The target is a metalloregulator ArsR/SmtB family transcription factor from Cytophagaceae.

Target sequence: MEDEKRVERAAYVLKAVAHPLRIKIIQMLDEHRELNVSTIYKNLNAEQSLISHHLINMRDKGILDIRRSGKNIYYFLVDNAMSEVITCIYKSKVLS

Starting minibinder: SRREELAAKLLEALRRAFISIVEAALRIERETDDDDEFDERYERAADERLEGFKRALRELLAAQ

The predicted pose of the binder on its target:
């Protein structure tokens, strides 16, 4: 019973990140700890609305969250689990 | 050991699912510009492609 909930949770989280832009966003946040939306969309050469859509979706799913510092809003990874999964998949083409 | 074998199967299933879902996402992006339509099709495509991963994870969790 609890194992099946863990299986469904893992699938849910994996589904949340299996997108090229989300992968890049997660890798940036892993490297830089936290970033605002402007920094993310400029570095990825993507439209703000597109990046905001992915950020909001991942936040709603618990992958990342926001922190307010003055008038700035920063996104950060809730933990390093997803960045580790992505690294594992891409680190070895044979294994991942 | 059996756990090592199941872990290897899980990693391969994870890789296959991940790559398949990414490919579907790219295809759906080509077919629509609407964010809500994208989200609906993406979720369905991902759910379909995660069955192998879920099966492999169940096997690993059942192993002691």
């Amino acid at each position: 019973m609890e194992d099946e909930k863990r299986v469904e949770r893992a699938a849910y989280v994996l589904k949340a990140v299996a997108h090229p832009l989300r992968i890049k966003i997660i890798q940036m946040l892993d490297e830089h700890r936290e970033l605002n939306v402007s920094t993310i969309y400029k570095n990825l050469n993507a439209e703000q609305s597109l990046i905001s859509h992915h950020l909001i979706n991942m936040r709603d799913k618990g992958i990342l969250d926001i922190r307010r510092s003055g008038k700035n809003i920063y996104y950060f990874l809730v933990d390093n689990a997803m960045s580790e999964v992505i690294t594992c998949i891409y680190k070895s083409k044979v294994l991942s | 050991s059996r756990r090592e074998e199941l872990a290897a199967k899980l990693l391969e299933a994870l890789r296959r699912a991940f790559i398949s879902i990414v490919e579907a996402a790219l295809r759906i992006e080509r077919e629509t510009d609407d964010d809500d339509e994208f989200d609906e099709r993406y979720e369905r495509a991902a759910d379909e492609r995660l069955e192998g991963f879920k099966r492999a994870l169940r096997e690993l969790l059942a192993a002691q």

All structures here were computed rather than measured, so every effect on binding is a prediction.

The first round made the mutation L26V, which was expected to help. On the binder's first helix, L26 had rested against the target's P20, and the shorter valine only grazed it. The binder's Y42 also shifted from target K15 toward A18. A smaller side chain may have let the helix settle more comfortably beside the rigid proline, though the contacts alone did not explain the gain. V26 was kept.

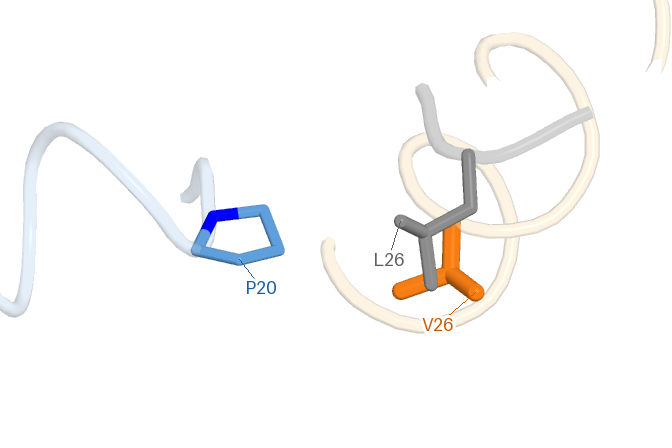
L26V beside the target's P20, with the old side chain in gray, the new one in orange and target residues in blue. The close-ups each come from a single predicted structure, whose polar contacts are dashed; the text goes by what most predictions agree on, which may be fewer bonds.

Round two tried Y42F on the second helix, and this too was expected to help. The tyrosine had hydrogen-bonded to the backbone of target K15 and A18 while touching A18 and H19. Phenylalanine, lacking the hydroxyl, lay against K15 instead. Elsewhere, binder F18 gained contact with target L14, and V26 moved closer to P20. The hydrogen bonds may have been worth less than the snugger nonpolar fit that replaced them. F42 was carried forward.

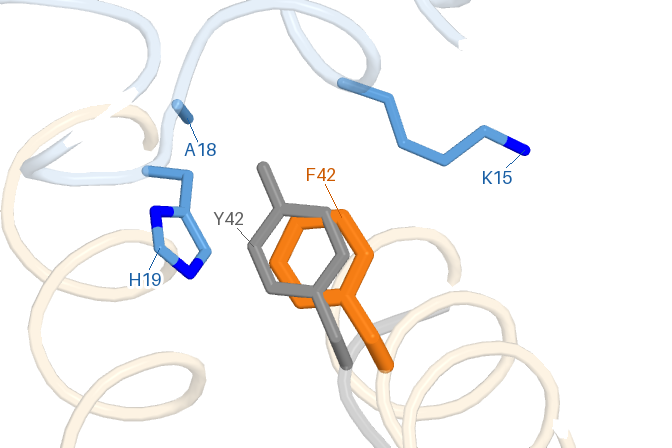
Y42F with the target's K15, A18 and H19.

Next came F42W+F53V+L61Y, a combination expected to hurt badly. W42 hydrogen-bonded to the backbone of target A18 and reached H19 and R22, while Y61 extended the leucine's contact with target D3 to R6 and V7. But where F53 had covered target A10 and L14, valine hardly reached L14, and binder F18 lost hold of that leucine too. Thinner hydrophobic packing was a plausible cause, though this round could not separate the mutations.

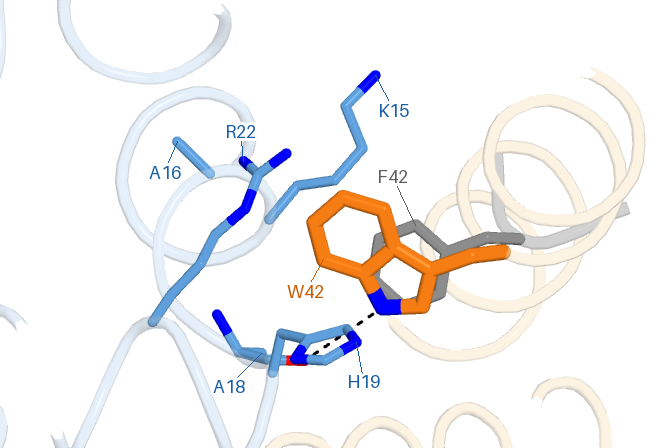
F42W among the target's K15, A16, A18, H19 and R22.

In round four, R15E was expected to hurt. The binder's arginine had leaned on target I89. Glutamate kept that contact and added a hydrogen bond to S92, but binder F18 lost touch with target Y90. The new bond evidently did not compensate, perhaps because a negative charge sat poorly beside this largely nonpolar patch.

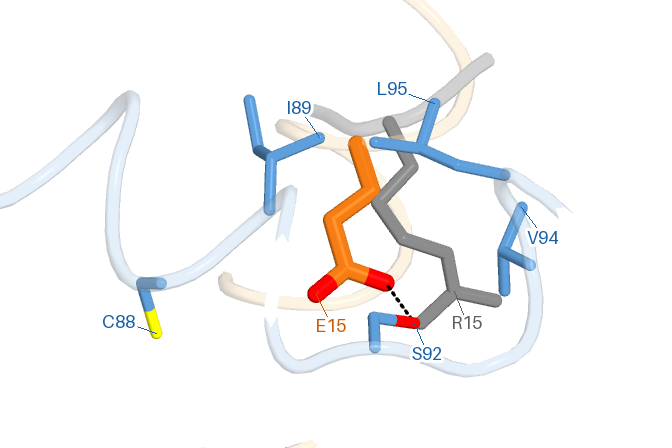
R15E near the target's C88, I89, S92, V94 and L95.

A17G was expected to make little difference. Neither alanine nor glycine at this first-helix position had a lasting contact with the target. Glycine usually makes a helix less stable, but no clear cost appeared here. The best design so far still carried just L26V+Y42F.

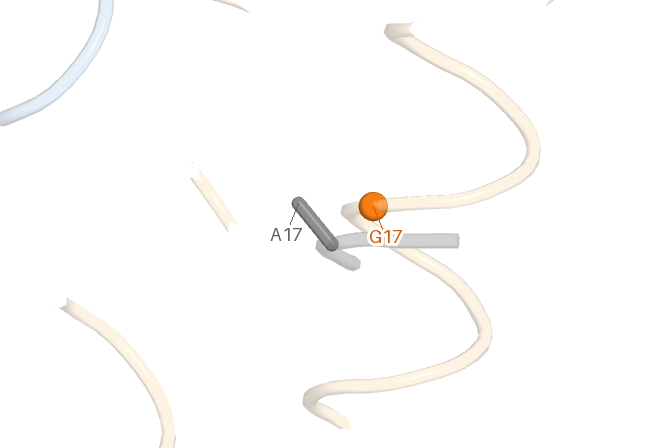
A17G, with no target residue close enough to be drawn.

Round six combined L14A+E43Y+L57I and was expected to hurt a great deal. The binder's L14 had nestled against the target's L14 and I89, whereas alanine only brushed the target leucine. Y43 still lay along target K15 but could not form the glutamate's salt bridge, and I57 preserved the contact with target V7. Binder V26 and F42 also lost contacts. Either the missing hydrophobic bulk or the missing charge pair could have been responsible.

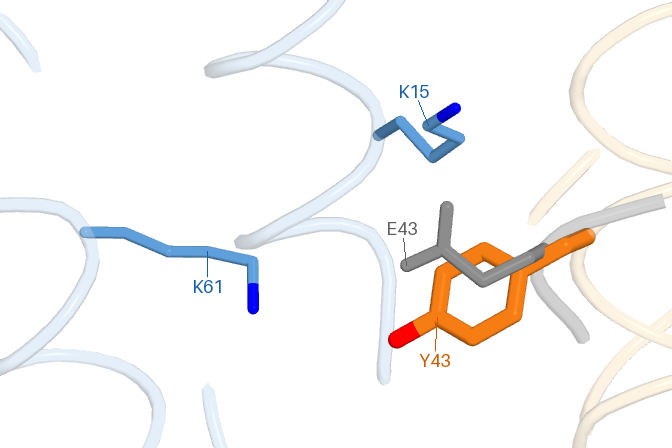
E43Y beside the target's K15 and K61.

E29H+D39L+L57W was also expected to hurt severely. Beforehand, binder E29 had lightly touched target H19, D39 had no persistent partner, and L57 had sat against target V7. The variant could not be placed on the target with confidence, so there were no new contacts to interpret. Tryptophan may have been too large for the space at V7, but that remained a guess.

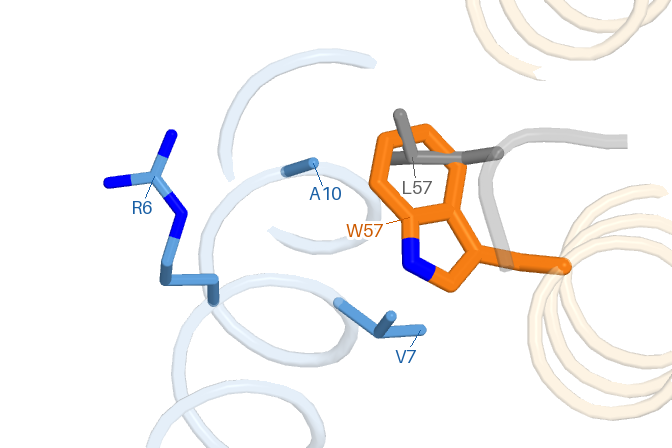
L57W with the target's R6, V7 and A10.

Round eight tested K54E alone, and it was expected to hurt substantially. On the binder's second helix, K54 had laid its carbon chain across target V7 and A11 and formed a salt bridge with E8. Glutamate kept the nonpolar contacts but lost the bridge, putting a negative charge near an acidic stretch of the target. A new hydrogen bond from binder D39 to target H53 did not offset this. The charge at position 54 appeared to matter.

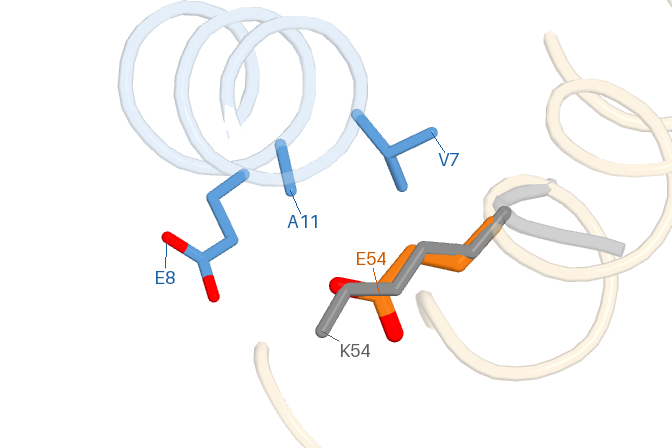
K54E next to the target's V7, E8 and A11.

With V22A+F38I+F42Y, the change was again expected to hurt a lot. Binder V22 had bridged target A18 and P20, while alanine scarcely met A18. I38 gave up the phenylalanine's contact with target H19, and Y42 restored the backbone hydrogen bonds to K15 and A18. Binder R15 and F18 also slipped off target I89 and Y90, respectively. Reversing round two probably contributed, and the smaller residue at 22 may have too.

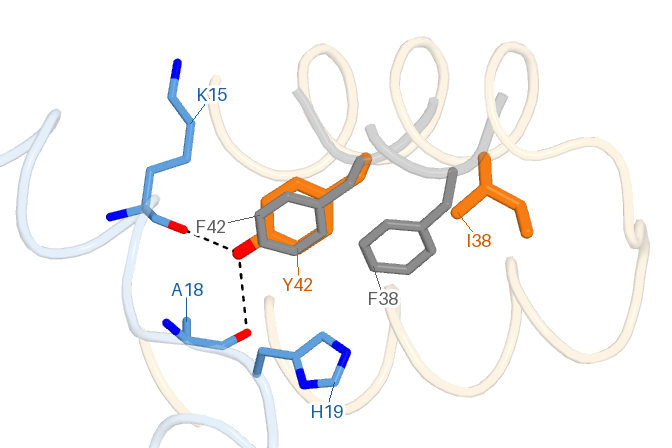
F42Y and F38I near the target's K15, A18 and H19.

Round ten, I19V+E29Q+F42Y, was expected to hurt. Binder V19 just reached target I89, where isoleucine had made no lasting contact, and Q29 lost the glutamate's faint touch on H19. Y42 again bonded to the backbone of target K15 and A18, and again binder R15 came away from I89. The result was consistent with a preference for phenylalanine at 42, without isolating it.

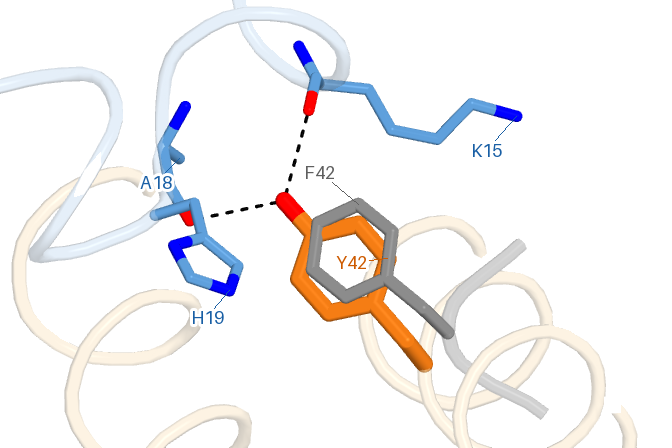
F42Y with the target's K15, A18 and H19.

R15Q was expected to leave binding about the same. Like arginine, glutamine rested on target I89, and it also hydrogen-bonded to that residue's backbone and reached L95. Meanwhile, binder L50 lost contact with target K15. Taken with round four, this suggested that position 15 did not need a positive charge but tolerated a negative one less well. Arginine stayed.

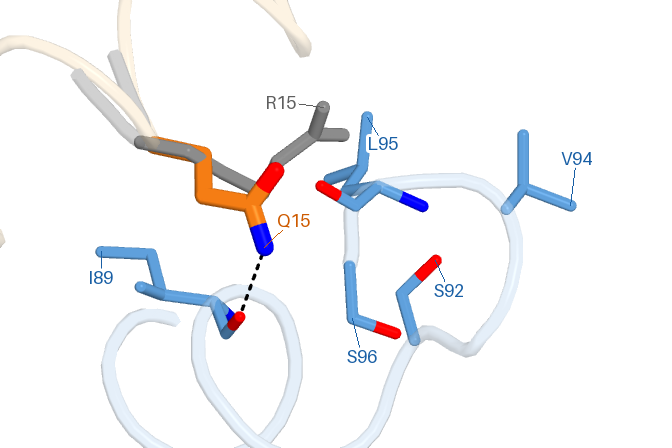
R15Q among the target's I89, S92, V94, L95 and S96.

Round twelve took F53V on its own, and it was expected to hurt heavily. As in round three, a ring spanning target A10 and L14 gave way to a side chain that could hardly reach L14, and binder F18 lost that leucine as well. This mutation alone could therefore account for much of the earlier loss. The large ring seemed to fill a hydrophobic space and support the packing around it.

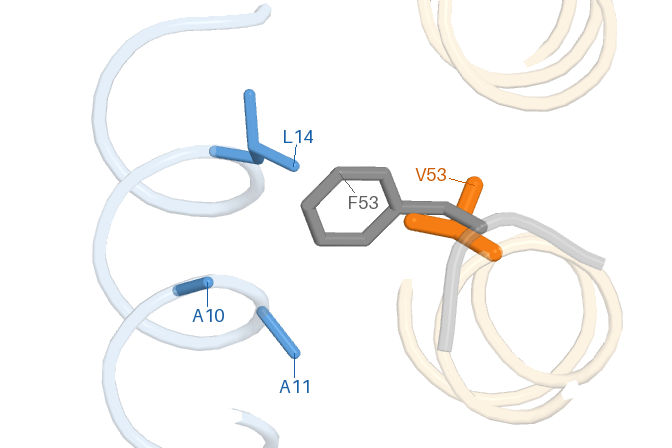
F53V facing the target's A10, A11 and L14.

A17G+F38I+L61F followed and was expected to help. G17 remained clear of the target, and I38 let go of target H19. Near the end of the binder's second helix, L61 had touched only target D3, while phenylalanine spread across D3, R6 and V7. That broader coverage was the likeliest explanation, especially as A17G alone had changed little, but neither L61F nor F38I was tested by itself. All three joined the best design so far.

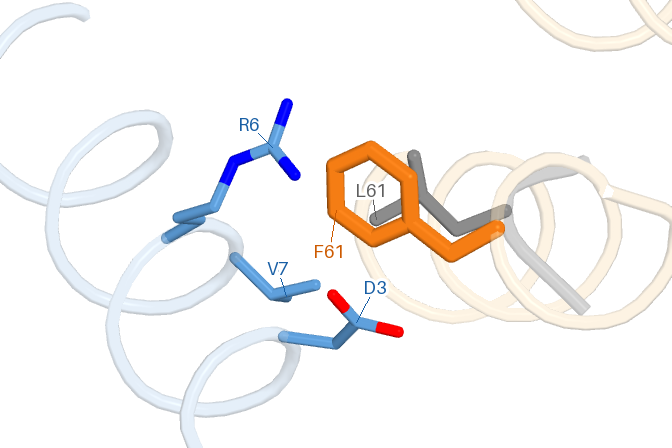
L61F against the target's D3, R6 and V7.

In round fourteen, V26F was expected to hurt considerably. The ring pressed against target P20, which valine had only skimmed, and the rest of the interface rearranged. Binder I21 and L50 gained target L14, and F53 gained A11. However, binder L11, L14 and F18 lost target C88, I89 and Y90, respectively. Bulk at 26 may have levered the first helix off that patch, in keeping with valine's earlier advantage over leucine.

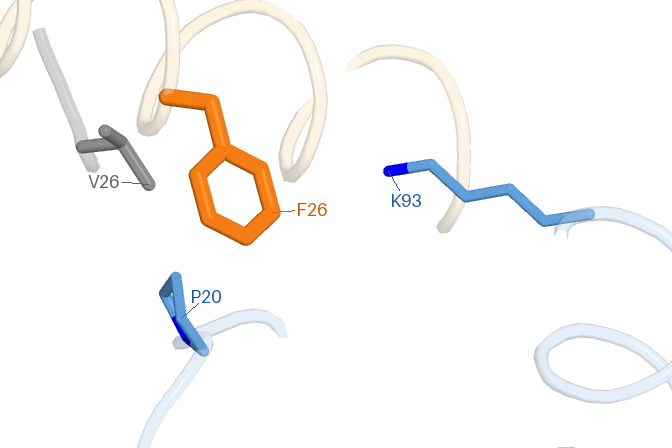
V26F with the target's P20 and K93.

F18H+I21V+K54W was expected to hurt sharply. Binder F18 had been surrounded by target L14, V17, A18, I23, I89 and Y90. I21 had met target A18, and K54 had supplied the salt bridge to E8. No reliable bound arrangement emerged for the variant. Putting polar histidine in a greasy pocket and removing the lysine's charge were both plausible causes, but their shares could not be told apart.

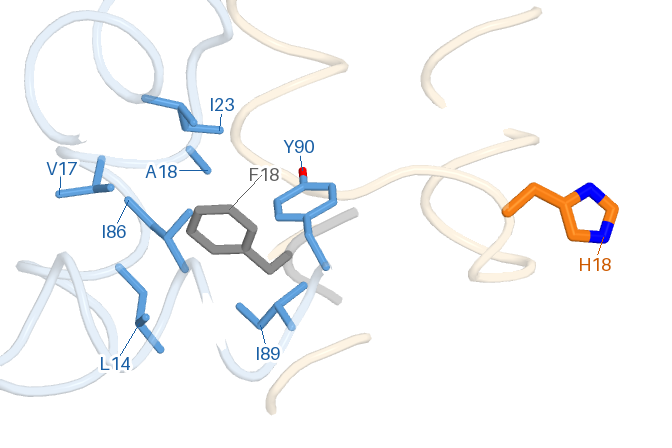
F18H, with the variant laid onto the earlier design's pose, among the target's L14, V17, A18, I23, I86, I89 and Y90.

Round sixteen brought together R15E+V22A+V26F, which was expected to hurt greatly. Binder E15 traded contact with target I89 for a hydrogen bond to S92, A22 kept P20 but lost A18, and F26 leaned into P20. Despite some new contacts elsewhere, binder L11, F18 and I19 came away from target C88, Y90 and I89, respectively. R15E and V26F had each been unfavorable alone, so the loss said little about V22A.

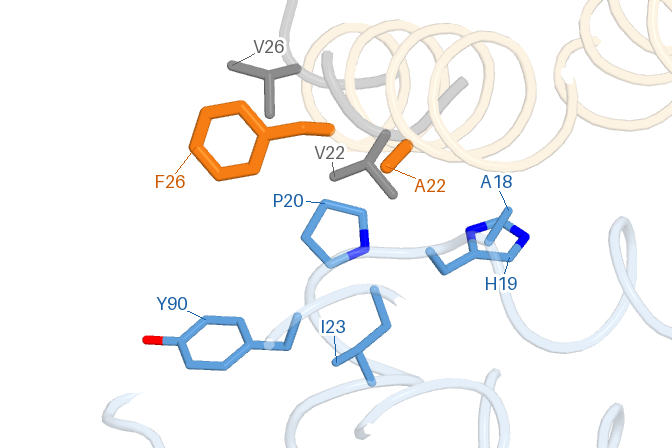
V22A and V26F near the target's A18, H19, P20, I23 and Y90.

For I19E, the prediction was that it would hurt badly. In the best design so far, binder I19 lay against target I89 and Y90. Glutamate exchanged those contacts for a salt bridge with K93, and binder R15 lost I89 too. A charge pair at the edge of the site was apparently a poor substitute for covering nonpolar surface.

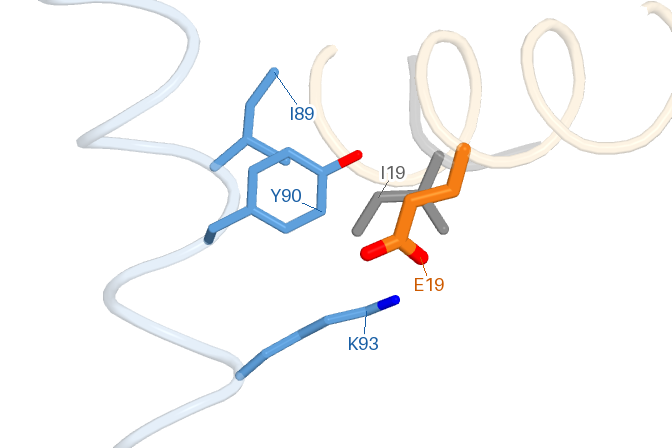
I19E beside the target's I89, Y90 and K93.

The best design overall came from round thirteen and carried A17G+L26V+F38I+Y42F+L61F. It had a confidently modeled interface and was predicted to bind far better than the starting design.

Final sequence: SRREELAAKLLEALRRGFISIVEAAVRIERETDDDDEIDERFERAADERLEGFKRALRELFAAQ

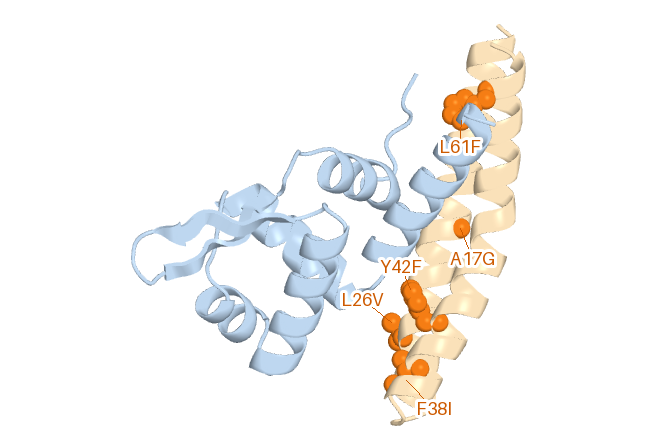
The whole final complex, with the target in pale blue, the binder in pale orange and side chains that differ from the start as orange spheres.

Against this target, the predictions favor a well-filled hydrophobic center. Binder F18 occupies the pocket formed by target L14, V17, A18, I23, I89 and Y90, flanked by nonpolar residues at binder positions 11, 14, 19, 21 and 22. On the second helix, L50, F53 and L57 cover target V7, A10, A11 and L14 between them. The clearest single-mutation evidence supports a large ring at 53 and a nonpolar residue at 19. Phenylalanine is favored over tyrosine at 42, and probably over leucine at 61, while 26 does best with a small side chain such as valine.

Around that center, the models favor matching charges: binder K54 and R58 facing the target's acidic E4 and E8, and binder E43 and D47 facing target K15. Of these, only position 54 was tested alone. Position 15 accepts arginine or glutamine. The changes to avoid are acids at 15, 19 or 54, bulk at 26 and shrinking the central hydrophobic side chains. In these predictions, a new hydrogen bond or salt bridge did not make up for lost nonpolar packing.